# Fitting a minibinder to a mycobacterial DUF1876 protein

How does a small protein grip a surface where oily and charged side chains lie side by side? That was the problem posed by this site on a DUF1876 domain-containing protein from Mycobacteriaceae. Its strands mixed aliphatic and aromatic residues with carboxylates, and its loops carried charges of both signs. Covering nonpolar surface is generally favorable, but taking water away from a charge is costly unless a partner replaces it.

The target sequence: MSAAGYAVPLPPGADPKHADAWEVVNGVPVRLVWSHPLLPAGAGVDVRVVCTQAGDGHVLTEEPPEVYWDDEAGHSPAVARQVAKALIEAADLADQWASRQLRLVQGGA

The starting binder, 75 residues long: MKLEDDFNKGTAYVEINGEIIEFKNKSLREIKKILFGPENPDVYVEDDEIYFEKKEKYKDELKDVKAKIVRWEKA

Predicted complex (target, then binder):
Amino acid sequence: MSAAGYAVPLPPGADPKHADAWEVVNGVPVRLVWSHPLLPAGAGVDVRVVCTQAGDGHVLTEEPPEVYWDDEAGHSPAVARQVAKALIEAADLADQWASRQLRLVQGGA
Amino acid sequence: MKLEDDFNKGTAYVEINGEIIEFKNKSLREIKKILFGPENPDVYVEDDEIYFEKKEKYKDELKDVKAKIVRWEKA
């Protein structure tokens, strides 16, 4: 990927490795942005927040932040409690992304 | 062939490993997120069908590498 001239900061908590390349949808430059995983890599469940960020930095209301997780198997009660905590943390992060609507404030946040 | 209505929702019937899965009231972008998560598949049109294909750098992971929308009904 080219290091294009987009100087748009990622939302707090985003994982730079999983910010999509910019694309144009209905004339608007947008990208999907995924948070860091809310559980350690070895937990067997990947819990993340995703949103769509526009070229001016704001989080789209048309595709609001959501919590996503993969669930491939049953889990011990201890792992289940970790997943529950992670889902709550993810929901809080999603609310923060949605309620802030990330403004064009460069550098200071 | 253009995917101009990426934000528009509809009902999609998606073939994965020979199985048809129905996604109601979903946009193509939502289906991509559900099926591939952060892996950001390539999206292309061939013979009027829409395909999602996992990028080469992710193909050694366990998730399915390709999905095909066999029918899409815009809401």
């Amino acid at each position: 990927m080219s290091a294009a001239g987009y100087a748009v900061p990622l939302p707090p908590g985003a994982d730079p490795k999983h910010a999509d390349a910019w694309e144009v949808v209905n004339g608007v430059p947008v990208r999907l942005v995924w948070s860091h995983p809310l559980l350690p890599a070895g937990a067997g469940v990947d819990v993340r927040v995703v949103c769509t960020q526009a070229g001016d930095g704001h989080v789209l209301t048309e595709e609001p932040p959501e919590v996503y997780w993969d669930d491939e198997a049953g889990h011990s009660p201890a792992v289940a409690r970790q997943v529950a905590k992670a889902l709550i943390e993810a929901a809080d992060l999603a609310d923060q992304w949605a309620s802030r609507q990330l403004r064009l404030v460069q550098g200071g946040a | 062939m253009k995917l101009e209505d990426d934000f528009n929702k509809g009902t999609a019937y998606v073939e994965i490993n020979g199985e048809i899965i129905e996604f109601k009231n979903k946009s193509l972008r939502e289906i991509k997120k559900i099926l591939f998560g952060p892996e950001n598949p390539d999206v292309y049109v061939e013979d009027d069908e829409i395909y999602f294909e996992k990028k080469e750098k992710y193909k050694d992971e366990l998730k399915d590498v390709k999905a095909k929308i066999v029918r899409w009904e815009k809401a």

Plausible as they may seem, all the structures and binding effects here were computed, not measured. In each round, a script applied several mutations to the best design so far.

## The helices against the target's strands

Round 1 introduced E30N/K33E/I34V, which in this model appeared to leave the binder far worse at binding the target. In the binder's second helix, Lys33 had lain against the target's Leu32, Trp34, Val50 and Tyr68 while pairing with its Glu66. The variant could not be placed reliably. Putting an acid opposite Glu66 was a likely cause, though the mutations were not tested separately.

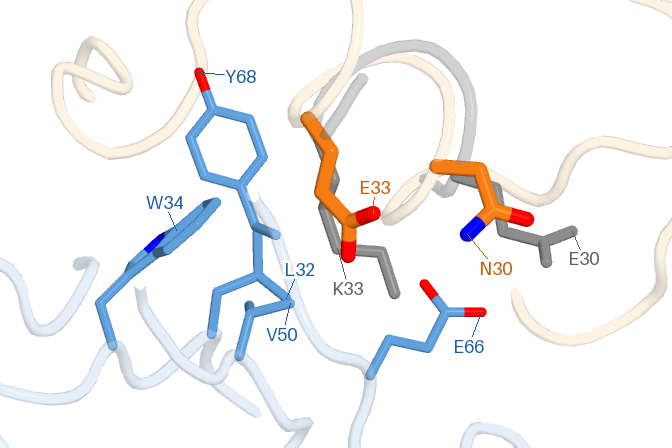
K33E and E30N, with old side chains in gray, new ones in orange, and target residues including Trp34 and Glu66 in blue. The close-ups each come from a single predicted structure, whose polar contacts are dashed; a bond that most other predictions lack is treated as absent in the text.

In round 2, D6V/F7S/N40P greatly boosted predicted binding. The binder's Asp6 had sat near the like-charged target Glu23. Val6 removed that charge, and Ser7 hydrogen-bonded to Glu23, replacing Phe7's contacts with target Val25, Leu60 and Glu63. Binder Pro40 rested against target His18 and Asp20, and the pose shifted, bringing the binder's Leu28 and Arg29 snugly against Glu23. Better surroundings for that carboxylate may explain the gain. All three mutations were carried forward.

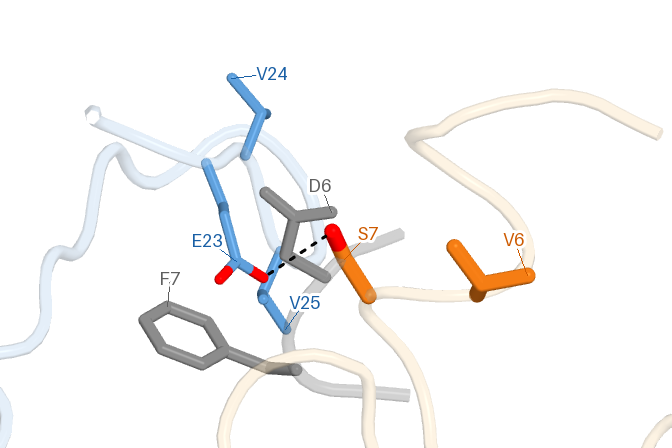
F7S and D6V near target Glu23, Val24 and Val25, with the old binder superimposed on the new pose.

## The loops facing the target's Lys17 and His18

With G37F/E39N/K59N in round 3, the binder was predicted to hold the target far less tightly. Its Gly37 had just grazed target Trp34 and Tyr68, and its Glu39 had grazed His18. No dependable binding arrangement emerged afterward, perhaps because the loop could not accommodate a phenyl ring in place of glycine.

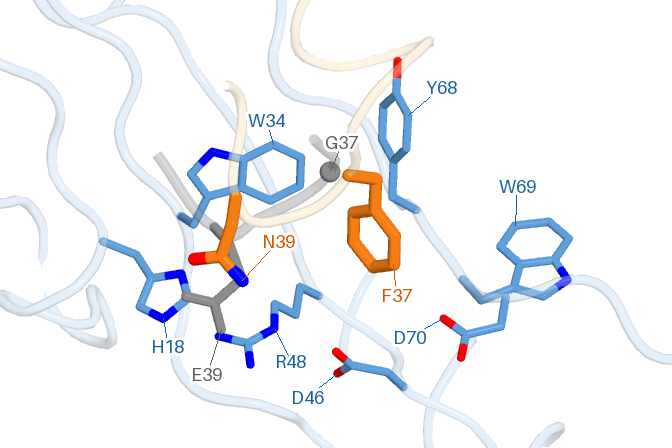
G37F and E39N, with target residues including His18, Trp34, Arg48 and Tyr68.

Round 4 tried E19K/E39N/K59N, which left the modelled binder better at binding. Its Asn39 now hydrogen-bonded to target His18, while its Tyr58 settled against target Lys17 and its Glu61 formed a salt bridge with that lysine. Binder positions 19 and 59 made no lasting contact before or after. This became the best design so far, and the overlap with round 3 pointed to Phe37 as the probable trouble there.

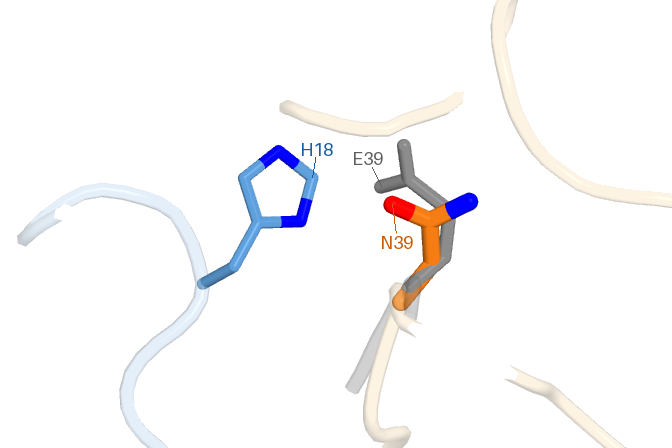
E39N beside target His18.

In round 5, P38A/K57S/D60G reduced predicted binding. The binder's Ala38 kept proline's backbone hydrogen bond to target His18 and its contacts with Trp34 and Arg48, but no longer reached Tyr68. Binder Lys57 had leaned on target Lys17 and bonded to its backbone; serine did neither. The binder's Asn39 and Tyr58 also lost their hydrogen bonds, suggesting that this whole edge had loosened.

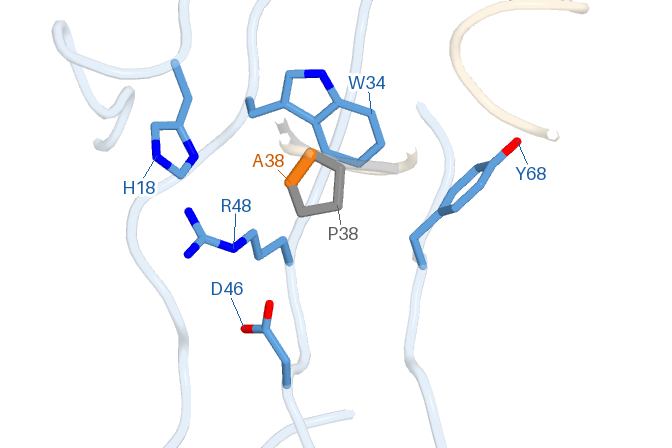
P38A among target His18, Trp34, Asp46, Arg48 and Tyr68.

With P38A/K57S/V65L in round 6, the computed binding was far weaker than that of the best design so far. The same contacts with target Lys17, His18 and Tyr68 disappeared. Binder position 65 had no regular contact with the target as either valine or leucine, so the contacts did not explain the steeper fall.

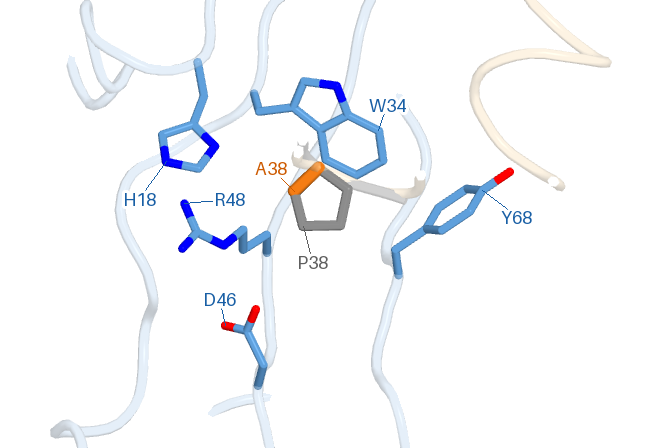
P38A in this variant, with target residues including His18, Trp34 and Arg48.

Round 7 brought P40S/K57R/Y58I, which in the model left the binder worse at binding. Its Ser40 hydrogen-bonded to target Asp20, where proline had simply rested. However, its Arg57 and Ile58 lost hold of target Lys17, its Glu61 lost the salt bridge, and its Pro38 lost the backbone bond to target His18. Keeping a positive charge at position 57 was apparently not enough in this combination.

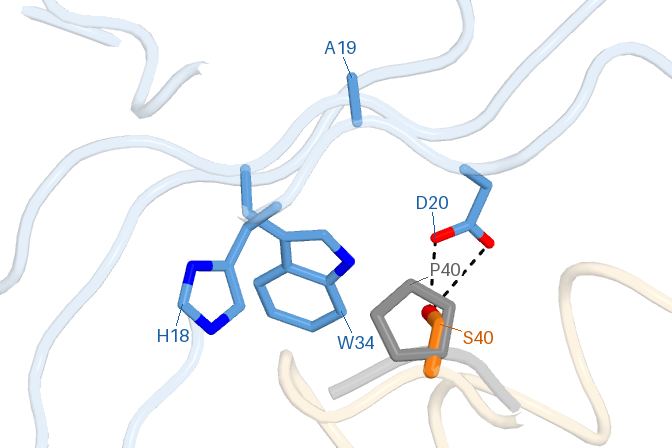
P40S beside target His18, Ala19, Asp20 and Trp34.

## The second helix and its flanking contacts

In round 8, N8H/R29K/K33S sharply reduced predicted binding. The binder's Arg29 had bridged target Glu23 and Glu63 while lying across Val30 and Leu32, and the variant had no trustworthy pose. Lysine keeps the charge but lacks arginine's broad hydrogen-bonding head, and serine at binder position 33 was probably too short to reach target Glu66. Either could have mattered.

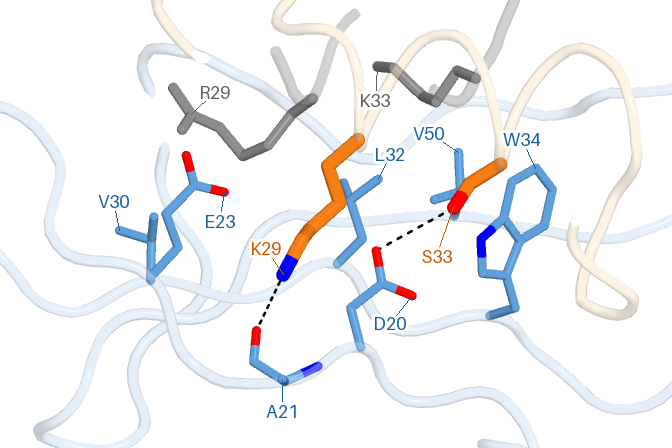
R29K and K33S, with target residues including Glu23, Val30, Leu32 and Trp34.

With R29N/P40V/Y58L in round 9, the binder was expected to bind much less tightly. Its Asn29 retained only the contact with target Leu32, giving up the salt bridges. Its Val40 merely brushed target Asp20, and its Leu58 left Lys17 and His18. New contacts, including a hydrogen bond from binder Ser27 to target Glu63, evidently did not compensate.

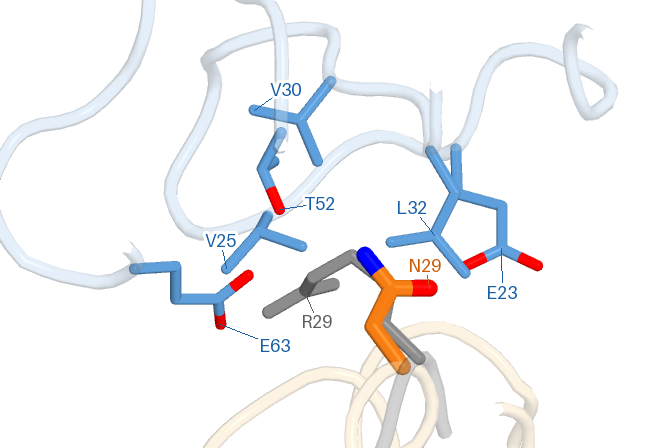
R29N facing target residues including Glu23, Leu32 and Glu63.

Round 10 tested K57R/Y58I/N59G, which appeared to make the modelled design a poorer binder. As in round 7, its Arg57 and Ile58 failed to engage target Lys17, and its Glu61 lost the salt bridge. Binder Asn39 also released target His18. The repeat implicated the shared pair of mutations without separating them.

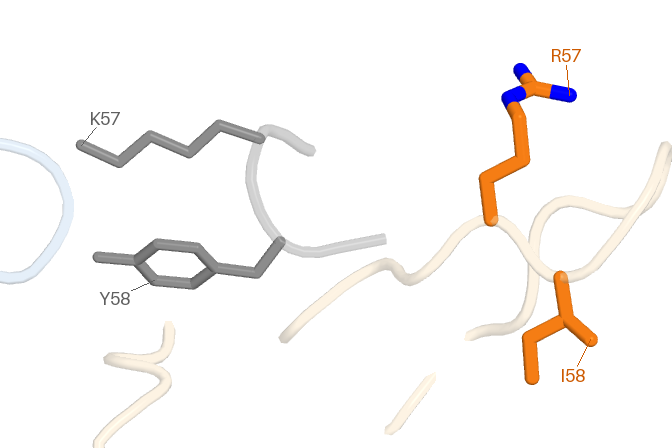
Y58I and K57R, with the old binder superimposed on the new pose.

In round 11, S7K/K33N/P41H cut predicted binding severely. Binder Ser7 had bonded to target Glu23, and binder Pro41 had only skimmed Asp20. The variant's placement was uncertain, but asparagine at position 33 seemed ill suited to lysine's double job of covering nonpolar surface and pairing with target Glu66.

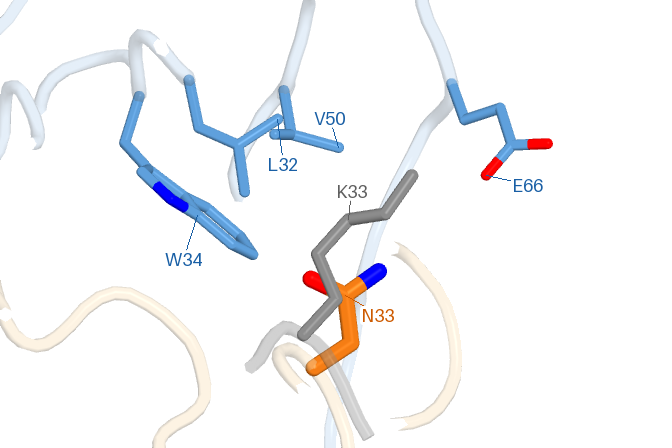
K33N beside target Leu32, Trp34, Val50 and Glu66.

With E4D/L28V/R29I in round 12, the computed grip was far weaker. The binder's Leu28 and Arg29 had both pressed against target Glu23, whereas its Glu4 was peripheral. No convincing complex emerged. Isoleucine might suit target Val30 and Leu32, but it offers the neighboring carboxylates no partner.

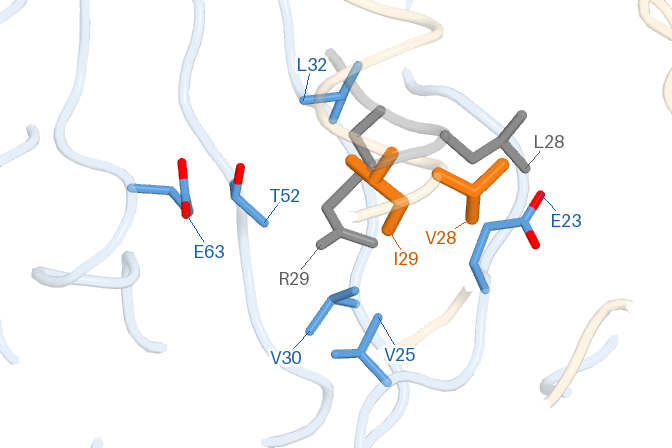
R29I and L28V, with target residues including Glu23, Val30, Leu32 and Glu63.

## The target's charges, from Lys17 to Glu23

Round 13 introduced N39E/E49V/E61K, which in this model left the binder much worse at binding. Its Glu39 lost the hydrogen bond to target His18, and its Lys61 no longer paired with target Lys17, which it would be expected to repel. Binder Lys57 and Tyr58 lost their bonds to that residue's backbone too. Binder position 49 stayed out of the interface.

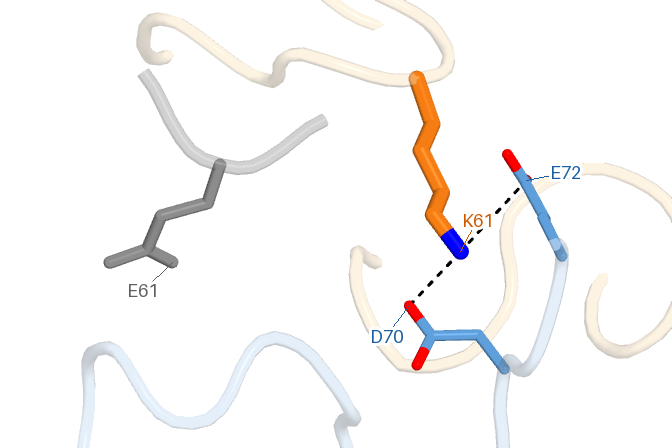
E61K with target Asp70 and Glu72, the old binder overlaid on the new pose.

In round 14, S7N/N8V/K32L greatly lowered predicted binding. The binder's Lys32 had formed salt bridges with target Asp20 and Glu23, and its Ser7 had also bonded to Glu23. The variant could not be positioned with confidence, but leaving those acids beside an uncharged leucine was a plausible cost.

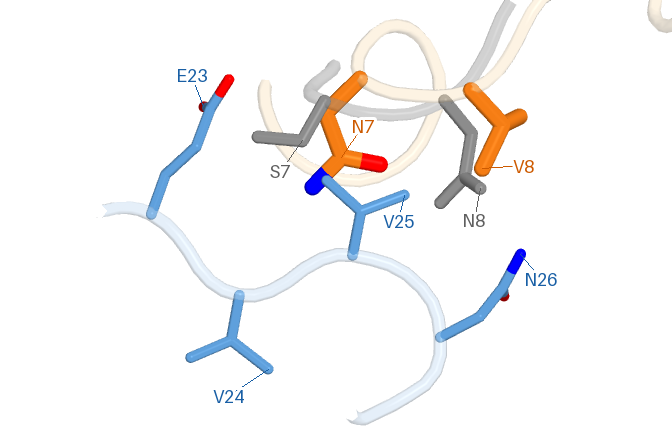
S7N and N8V near target Glu23, Val24, Val25 and Asn26.

With N8D/K55E/Y58F in round 15, the binder was predicted to bind far less tightly. Its Phe58 kept the ring but lost contact, and its Asn39, Lys57 and Glu61 lost their polar links to target His18 and Lys17. Tyrosine's hydroxyl may have mattered, although the new acid at binder position 55, where lysine had grazed target Asp20, was another suspect.

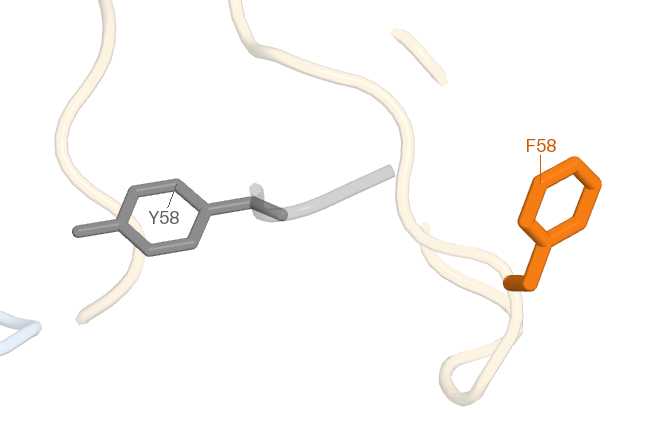
Y58F, with the old binder overlaid on the new pose.

Round 16 tried N39D/F52I/N59K, which left the modelled binder about as good at binding as before. Its Asp39 only brushed target His18, and the Tyr58 packing and Glu61 salt bridge with target Lys17 disappeared. Binder positions 52 and 59 made no lasting contact. New packing by binder Ser7 on target Glu23, and by binder Lys32 on target Asp20, may have offset the losses. These mutations were not kept.

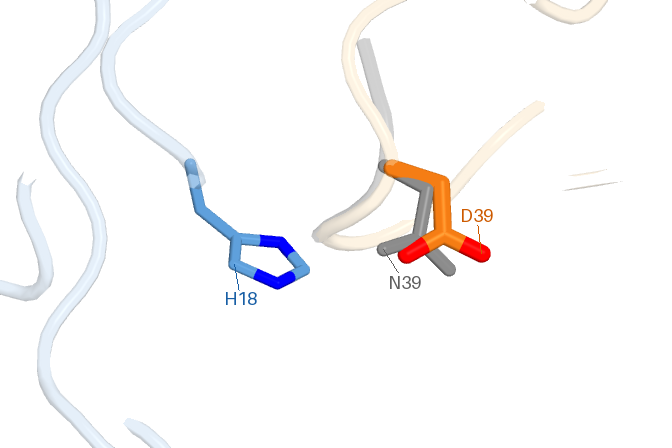
N39D beside target His18.

In round 17, L28F/N39G/P40N reduced computed binding. The binder's Phe28 made less contact with target Glu23 than leucine had, and its Gly39 had no side chain to offer His18. Its Asn40 bonded to the backbone of target Lys17, but its Lys57 and Tyr58 stopped doing so, apparently a poor exchange.

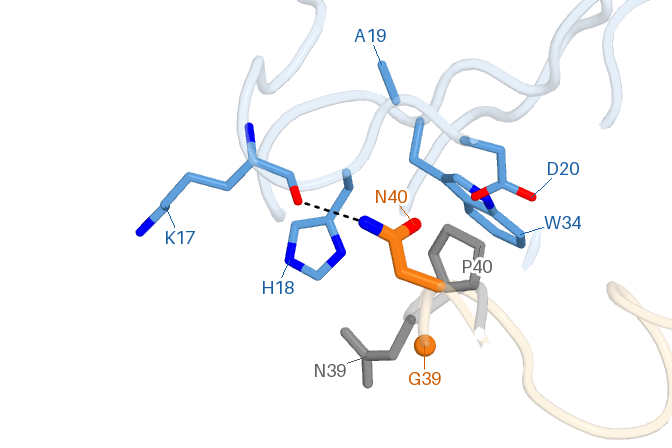
P40N and N39G, with target residues including Lys17, His18 and Asp20.

With R29E/K57T/Y58Q in round 18, the binder was expected to hold the target far more loosely. No reliable pose remained. Glutamate replaced the arginine that had paired with target Glu23 and Glu63, probably turning attraction into repulsion, while the side chains that had clasped target Lys17 were replaced as well.

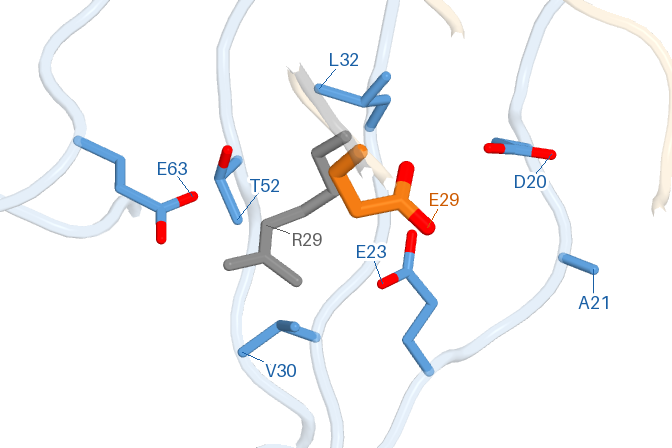
R29E near target residues including Glu23 and Glu63, with the variant superimposed on the earlier design's pose.

## The whole interface

The best design overall came from round 4 and carried D6V/F7S/E19K/E39N/N40P/K59N. Its predicted binding was far better than the starting design's, and its interface was modelled with confidence.

Its sequence: MKLEDVSNKGTAYVEINGKIIEFKNKSLREIKKILFGPNPPDVYVEDDEIYFEKKEKYNDELKDVKAKIVRWEKA

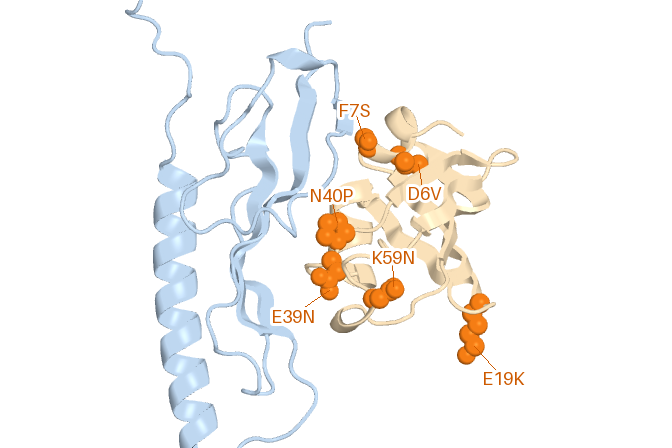
The final complex, with the target in pale blue, the binder in pale orange, and side chains that differ from the start as orange spheres.

So what did this target want? Because mutations came in groups, the lesson at any single position remained an inference. Above all, the predictions favored long, positively charged side chains on the binder's second helix: Arg29 for target Glu23 and Glu63, Lys32 for target Asp20 and Glu23, and Lys33 for target Glu66. Arg29 and Lys33 also covered nonpolar surface, so each answered both halves of the site's chemistry. Nearby, the favored combination had an uncharged residue at binder position 6, a small hydrogen-bonding serine at 7 and leucine at 28.

In the binder's loops, the predictions favored glycine at 37 and prolines at 38 and 40, beside the target's Trp34 and Asp20, with Lys57 and Tyr58 holding the backbone of target Lys17. Binder Asn39 and Glu61 added polar links, although one variant lost these at no clear predicted cost. The predictions argued against shortening, neutralizing or reversing the helix's basic side chains, adding bulk at position 37, and disturbing the lysine and tyrosine that held the target's loop.